The target is a bacterial homolog of the high frequency lysogenization protein HflD: MHTLEHRTLALAGIYQAASLVDQIARRGDTVESEMATLIGSVFRQESESVVAIYAGDNLPAHVALQRGLRTMLEAISTGKHREITRYAMTLVQLEGKLGKHVSLLDRIGSGISDSADQVRYFGMTHENVLARLADLYVNTISTLSPRINVFGEPVHLENVRNKNAIRALLLAGMRSAVLWRQCGGSRWRLLFERRALINTATAMLGHA

The starting design is a 69-residue minibinder: MSEKSREFLEKLRSLLLQRARADPENYAQYLRLMERAYQKFERASSDGDDDDEDEAFIDFLIAFFSAMR

Co-folded model of the target and the binder:
């Protein structure tokens, strides 16, 4: 089932990943619960619904994606967050290219399956989980052109824990981009559906 | 670029020109950004460089969000 609500949630997933990447790069910190929503979604991709992919413990999907919904709403309604939109749309571009590379798709799928035990043992945002997902990102998505250039403070970008978190979030953002396309999302549809997306995101934030 | 997409972009550009004529103080800068992004997109599309075309479309999309505020 592919509704405007599902496209809105998947787009919010992309924006939440991109927003957290920007925060880590610029400030060197993050929000663990907001990261956990995205890392968890990587492991729930065989769920029956978009809502189930993003739902957390005692949190509906629209609450778990509140950062993404807010960032996306501000970006598409006012033009704020231009760098975050660039990260988000570059992930969409790379998702389109990834579909042409069966060996990379297989490697991503296998890498996610192989990491599931670490998630169960350590938790969604543990440094071992993030490092493993970061390695997967580097060995798959980073081999495609264009590469995502993350801008921020050198001290934060050179920190190994921050690099791992950024790369894991970019992988999760890519998985949200796949879901968004499966829900009928496209760059052109953003132009046609701007008002509908604003109204839907506003309604979702009002129920939070 | 498809004929439908080109027609949509031209209609959007025309709308923004109309807004700029009616309220130049608030829309002049957004019109300049939109025009620059649109010209970059047309050039990249004409040259057949898919990566440059995608990048220019992203620039256009960002300018569009600013202009339609």
């Amino acid at each position: 089932m592919h509704t405007l609500e599902h496209r809105t949630l998947a787009l919010a997933g992309i924006y939440q990943a991109a927003s957290l990447v920007d925060q880590i790069a610029r400030r060197g910190d993050t929000v663990e619960s907001e990261m956990a929503t995205l890392i968890g979604s990587v492991f729930r991709q065989e769920s029956e619904s978009v809502v189930a992919i993003y739902a957390g413990d005692n949190l509906p999907a629209h609450v778990a994606l509140q950062r993404g919904l807010r960032t996306m709403l501000e970006a598409i309604s006012t033009g704020k967050h231009r760098e975050i939109t660039r990260y988000a749309m570059t992930l969409v571009q790379l998702e389109g290219k990834l579909g042409k590379h069966v060996s990379l798709l297989d490697r991503i799928g296998s890498g996610i399956s192989d990491s599931a035990d670490q998630v169960r043992y350590f938790g969604m945002t543990h440094e071992n989980v993030l490092a493993r997902l970061a390695d997967l990102y580097v060995n798959t998505i980073s081999t495609l052109s264009p590469r995502i250039n993350v801008f921020g403070e050198p001290v934060h970008l050179e920190n190994v824990r921050n690099k791992n978190a950024i790369r894991a979030l970019l992988l999760a953002g890519m998985r949200s981009a796949v879901l968004w396309r499966q829900c009928g999302g496209s760059r052109w549809r953003l132009l046609f559906e701007r008002r509908a997306l604003i109204n839907t995101a506003t309604a979702m934030l009002g129920h939070a | 670029m498809s004929e439908k997409s080109r027609e949509f972009l031209e209609k959007l550009r025309s709308l923004l020109l109309q807004r700029a004529r009616a309220d130049p103080e608030n829309y002049a800068q957004y019109l300049r950004l939109m025009e620059r992004a649109y010209q970059k997109f047309e050039r990249a599309s004409s040259d057949g460089d898919d990566d440059d075309e995608d990048e220019a479309f992203i620039d256009f999309l960002i300018a569009f969000f600013s202009a339609m505020r």

The site is mostly helical. The target's Met89, Trp188, Leu190, Leu191 and Phe192 form a hydrophobic patch, bordered by Gln93, Ser145 and the positively charged Arg82, Arg86, Lys97, Arg187 and Arg194. The binder meets it mainly with helix 3, assisted by helix 1.

All structures and binding effects here are computed, not measured. Each mutant is built on the best design so far, the parent, and compared with it.

We begin with Leu61 to Ala in helix 3, where the leucine touches the target's Met89, Leu190 and Leu191. The replacement is predicted to strengthen binding. Alanine keeps only Met89, but the binder's Phe57 now reaches that residue too, and its Glu53 forms a salt bridge with target Arg187. A smaller side chain may let the helix settle better. Ala61 is carried forward.

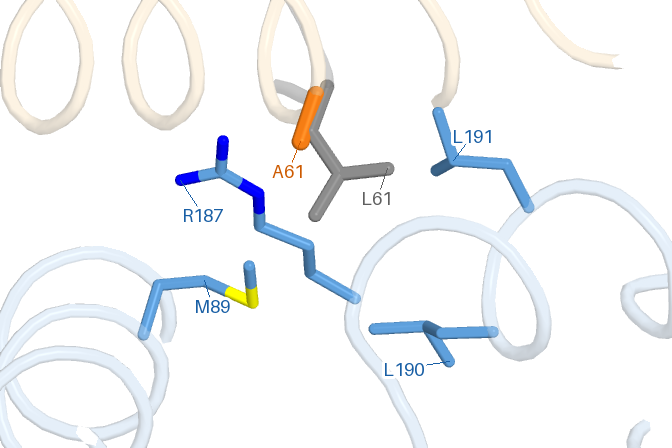
Leu61 to Ala, with the old side chain gray, the new one orange, and the target's Met89, Arg187, Leu190 and Leu191 blue. These views use one predicted model apiece and draw its polar contacts as dashes; some don't hold up in repeat predictions, and the text doesn't count them.

Ser66 to Ile enlarges a residue that just grazes the target's Thr78 and Gly79. This mutant is expected to perform worse than the parent. Isoleucine reaches target Gly79 and Arg82, but the binder loses its Glu53 salt bridge and contacts made by Ile62 and Phe65. The added bulk probably shifts the helix.

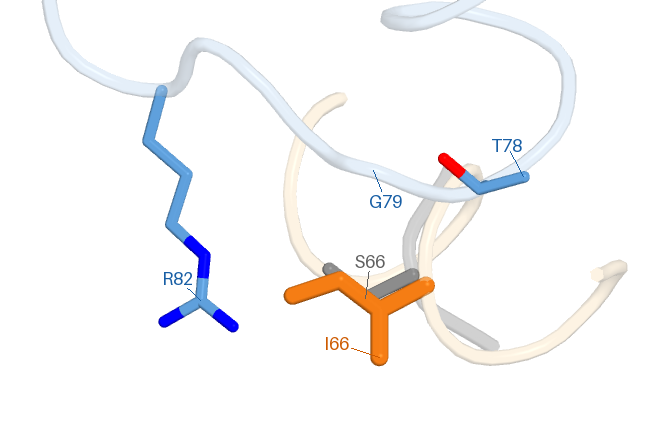
Ser66 to Ile, beside the target's Thr78, Gly79 and Arg82.

In helix 1, Phe8 to Val removes a ring that rests against the target's Leu191 and Phe192. Predicted affinity comes out behind the parent's. Valine only brushes target Trp188, and the binder's Lys4, Glu53 and Phe64 also lose contacts. Apparently too little is gained in exchange.

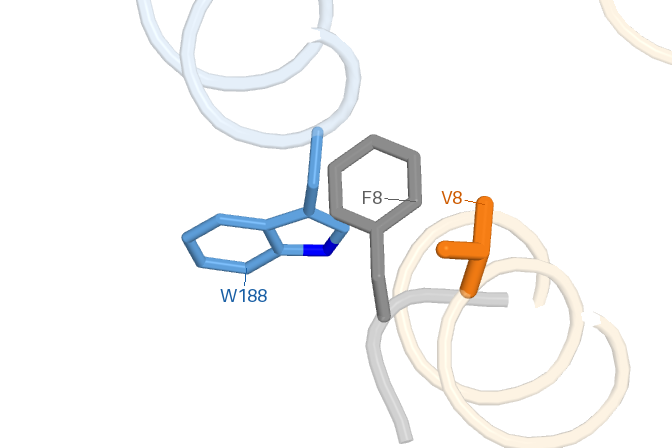
Phe8 to Val near the target's Trp188, with the old binder laid onto the new pose.

One mutant combines Phe8 to Trp, Phe57 to Ile and Ile58 to Tyr. On the target, Phe8 meets Leu191 and Phe192; Phe57 meets Met89, Arg187, Trp188 and Leu191; and Ile58 meets Arg86, Met89 and Thr90. Binding is predicted to weaken sharply. No reliable bound arrangement emerges, so contacts cannot explain the loss, and no single replacement can be blamed.

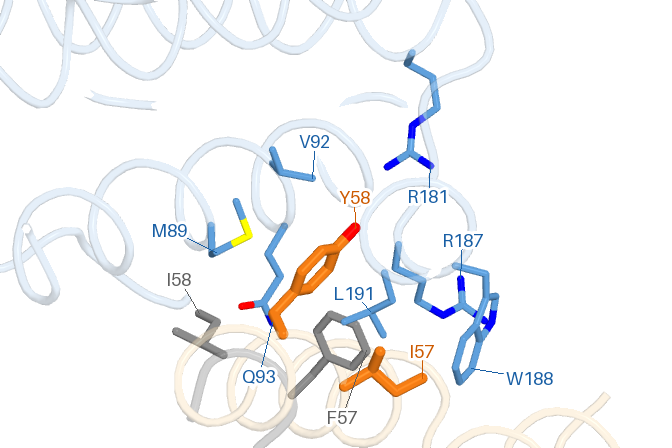
Ile58 to Tyr and Phe57 to Ile, among target residues including Met89, Gln93, Arg187 and Trp188.

Phe8 to Lys comes with Met68 to Tyr, changing both the ring beside target Phe192 and a methionine that lies against target Arg194. In the model, this mutant performs about on par with the parent, which stays. Lys8 touches target Trp188, the binder's Lys11 and Leu12 take over at Phe192, and Tyr68 keeps Arg194 while hydrogen bonding to target Arg195. Losses at the binder's Lys4, Ser5 and Glu53 may offset these gains.

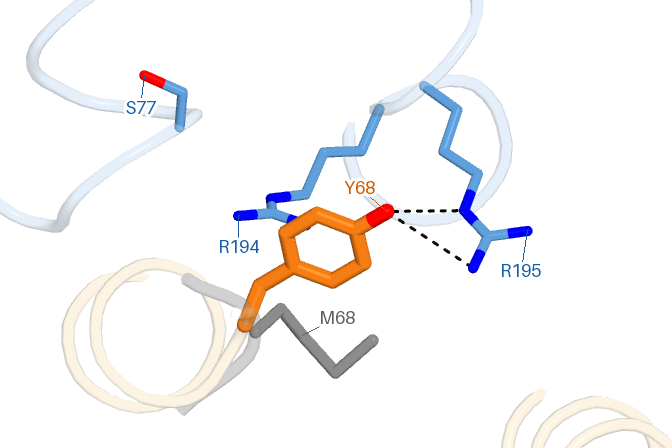
Met68 to Tyr, with the target's Ser77, Arg194 and Arg195.

Glu53 to Asp shortens the partner of target Arg187, while Ile58 to Tyr enlarges the residue facing target Arg86, Met89 and Thr90. The pair's computed affinity comes out far behind, and the binder cannot be placed with confidence. Both mutants carrying Tyr58 fare badly, suggesting the ring is too large here, though neither isolates it.

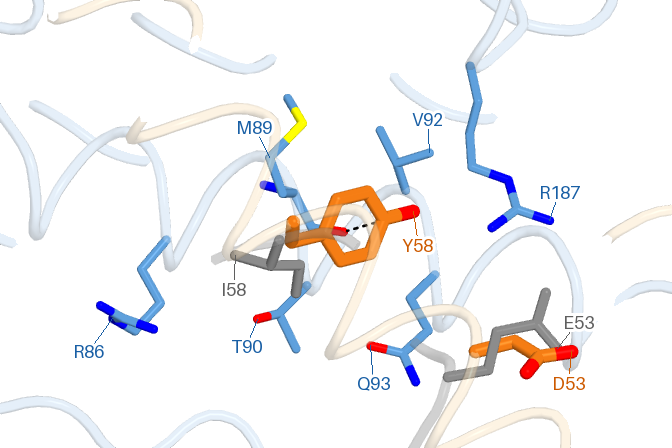
Ile58 to Tyr and Glu53 to Asp, near target residues including Arg86, Met89, Thr90 and Arg187.

Ile62 to Val trims one carbon from a side chain nestled among the target's Arg82, Thr85 and Arg86. The replacement is predicted to weaken binding. Valine no longer reaches Arg86, and the binder's Phe57 loses target Met89. Arginine has a hydrocarbon stem below its charged tip, and isoleucine probably fills the space between these stems better.

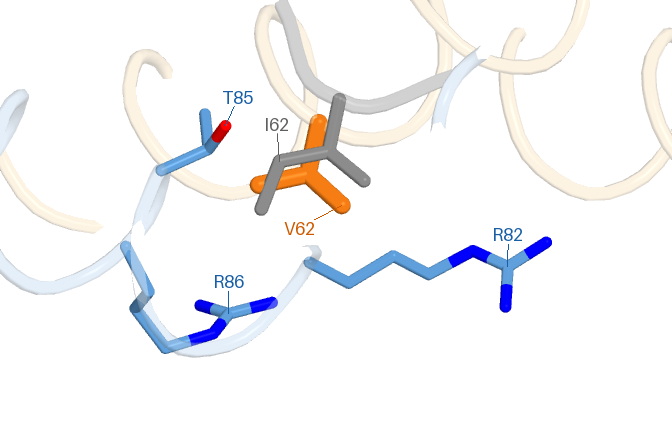
Ile62 to Val, with the target's Arg82, Thr85 and Arg86.

Leu9 to Gln, Phe57 to Met and Phe60 to Ala all face the target's hydrophobic patch, where Leu9 touches Trp188, Phe60 touches Leu191, and Phe57 touches both. The mutant is expected to perform far worse than the parent. Its bound position is uncertain, but losing so much nonpolar surface at once is a plausible cause.

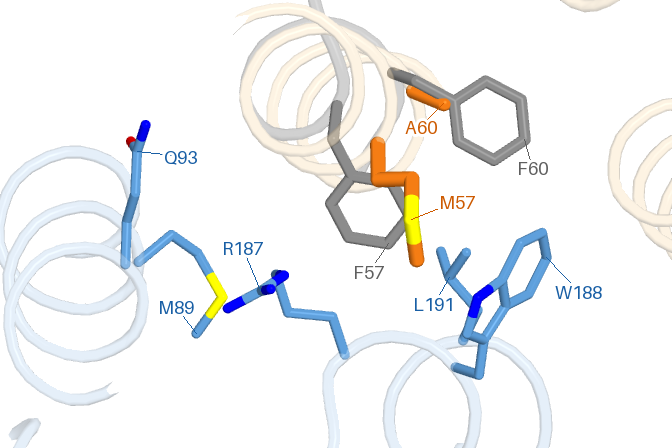
Phe57 to Met and Phe60 to Ala, with the target's Met89, Gln93, Arg187, Trp188 and Leu191.

Back in helix 1, Ser5 to Thr and Phe8 to Asn alter the serine on target Trp188 and the ring on target Leu191 and Phe192. Predicted affinity comes out ahead. Thr5 stays on Trp188, Asn8 touches both Trp188 and Phe192, and the binder's Lys11 and Leu12 join in at Phe192. Helix 1 may sit better against these rings, even though the Glu53 salt bridge is lost. Both replacements are kept, and their effects cannot be separated.

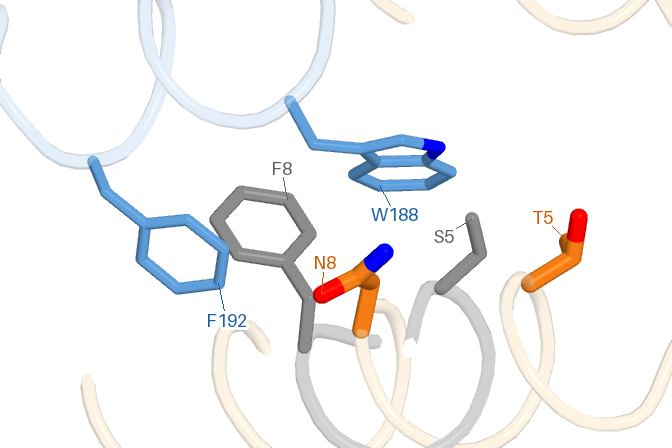
Phe8 to Asn and Ser5 to Thr by the target's Trp188 and Phe192, with the old binder laid onto the new pose.

Asp51 to Gln changes a residue that forms a salt bridge with target Lys97 and a hydrogen bond with target Ser145. Binding is predicted to stay about the same, and the parent is retained. Glutamine simply leans on Ser145, so the salt bridge may be worth little, as is common for those exposed to water.

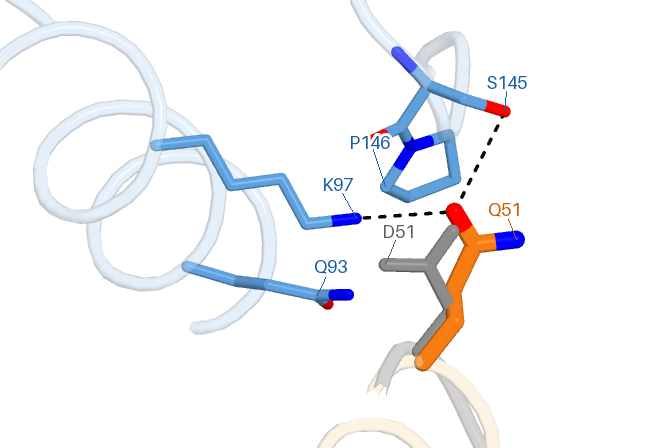
Asp51 to Gln, with the target's Gln93, Lys97, Ser145 and Pro146.

Asp51 to Asn, Asp54 to Asn and Ile58 to Thr arrive together. On the target, Asp51 engages Lys97 and Ser145, Asp54 engages Gln93 and Arg187, and Ile58 touches Arg86 and Met89. The mutant is modelled to perform better and becomes the parent. Asn51 hydrogen bonds to Gln93, Lys97 and Ser145, Asn54 does so to Gln93 and Arg187, and Thr58 keeps the old contacts. The Glu53 salt bridge also returns. Amides both donate and accept hydrogen bonds, which may suit this polar rim, but the credit belongs to the trio.

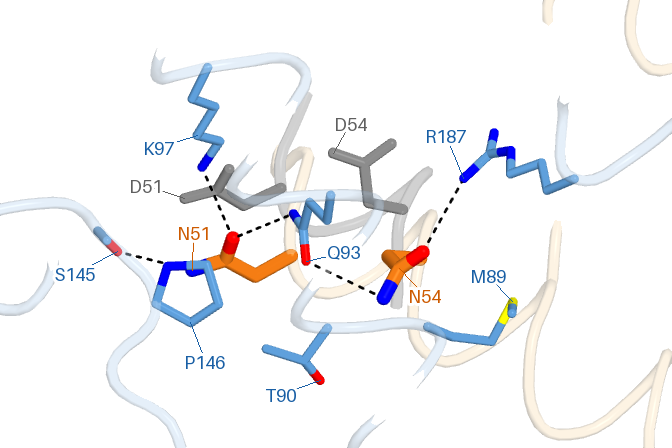
Asp51 to Asn and Asp54 to Asn, among target residues including Gln93, Lys97, Ser145 and Arg187.

Phe41 to Glu puts a charge in helix 2, where the phenylalanine touches target Trp188. Computed affinity comes out far behind. Glutamate makes no lasting contact with the target, and the binder's Asn8, Met68 and Arg69 lose contacts too. The ring likely covers Trp188 and may also help hold the binder's helices in place.

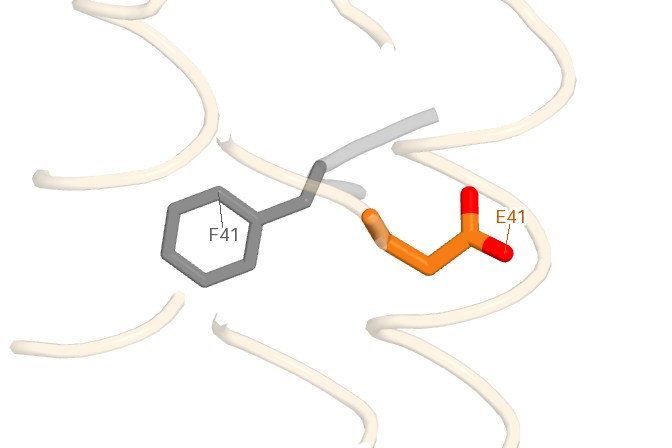
Phe41 to Glu, with the old binder laid onto the new pose and no target residue near enough to draw.

Asn51 to Val, Glu53 to Asp and Asp59 to Ala alter the hydrogen bonding residue by target Gln93, Lys97 and Ser145, along with the salt bridge partners of target Arg187 and Arg86. Together they are predicted to weaken binding. Val51 only skims Gln93, and neither Asp53 nor Ala59 holds a steady contact. The combined loss of polar interactions is the likely cost.

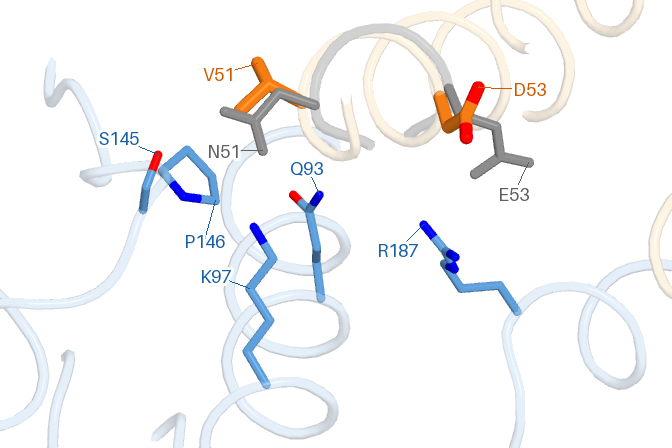
Asn51 to Val and Glu53 to Asp, with the target's Gln93, Lys97, Ser145, Pro146 and Arg187.

Another mutant joins Glu53 to Tyr, Ile62 to Asp and Phe65 to Leu. On the target, Glu53 pairs with Arg187; Ile62 sits among Arg82, Thr85 and Arg86; and Phe65 meets Ile76, Leu190, Leu191 and Arg194. It is expected to perform far worse than the parent. With no dependable model of the complex, we can only suspect that an acid near arginines fails to repay the lost nonpolar contact.

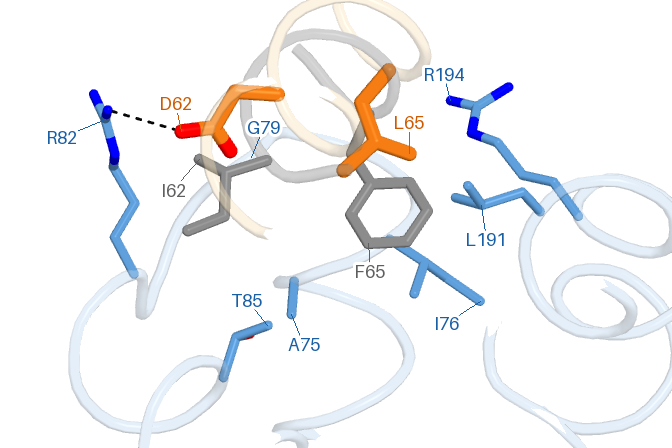
Phe65 to Leu and Ile62 to Asp, near target residues including Ile76, Arg82, Thr85 and Leu191.

Glu53 to Asp, now on its own, shortens the acid paired with target Arg187. Predicted affinity comes out about even, and Glu53 stays. Aspartate keeps the salt bridge, although the binder's Asn54 loses its hydrogen bond to that arginine. This suggests that the earlier mutants containing Asp53 suffer mainly from their other replacements.

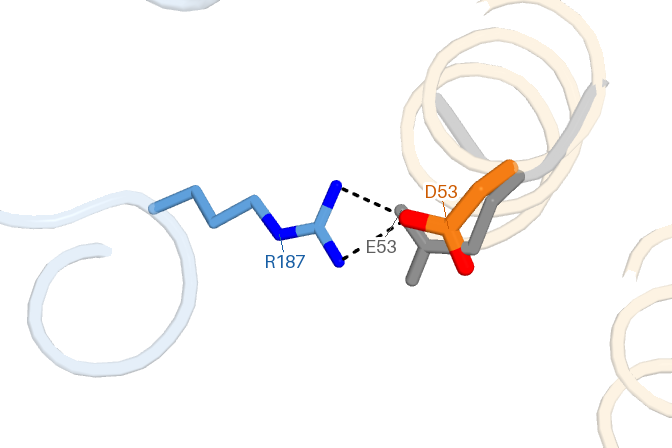
Glu53 to Asp, beside the target's Arg187.

Leu15 to Glu, Phe57 to Trp and Phe65 to His change the leucine on target Phe192, the ring by target Met89 and Trp188, and the ring by target Ile76 and Leu190. Binding is predicted to weaken. Trp57 keeps the same partners, but Glu15 disengages, His65 holds only target Ile76 and Leu191, and the binder's Asn51 and Asn54 lose hydrogen bonds. Polar groups may fit these nonpolar spots poorly, or the larger ring may nudge the helix.

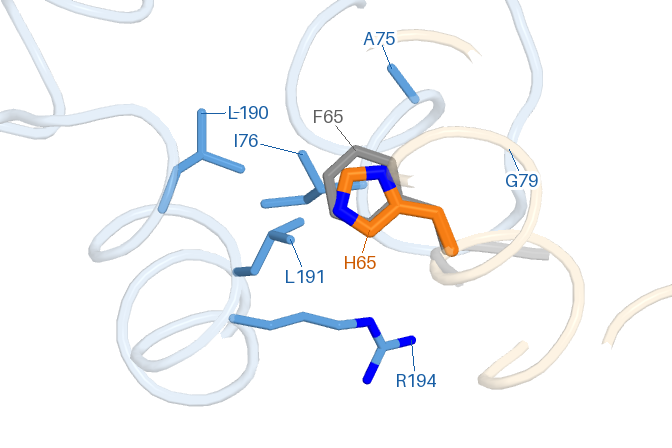
Phe65 to His, among target residues including Ile76, Leu190, Leu191 and Arg194.

The best design carries Ser5 to Thr, Phe8 to Asn, Asp51 to Asn, Asp54 to Asn, Ile58 to Thr and Leu61 to Ala. Its interface is confidently modelled, and it is predicted to bind far better than the start: MSEKTRENLEKLRSLLLQRARADPENYAQYLRLMERAYQKFERASSDGDDNDENEAFTDFAIAFFSAMR

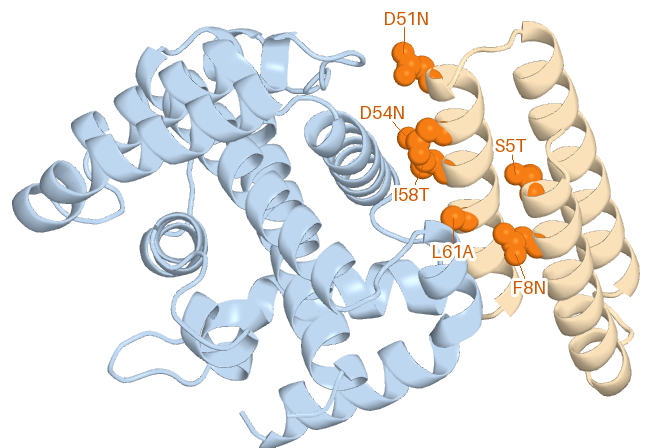
The whole final complex, with the target pale blue, the binder pale orange, and side chains that differ from the start as orange spheres.

The predictions favor a binder that covers the target's hydrophobic patch with aromatic rings at positions 41, 57, 60 and 65, backed by leucines at 9, 12 and 15, and that fits isoleucine at 62 between target Arg82 and Arg86. Among these, only Phe41 and Ile62 are tested singly. Smaller residues are preferred elsewhere: alanine at 61, serine over isoleucine at 66, and Thr5 paired with Asn8. Along the polar rim, the favored combination is Asn51, Asn54 and Thr58, with acids at 53 and 59 facing target Arg187 and Arg86. The predictions argue against valine at 8, glutamate at 41, probably tyrosine at 58, and stripping away several nonpolar or polar contacts at once.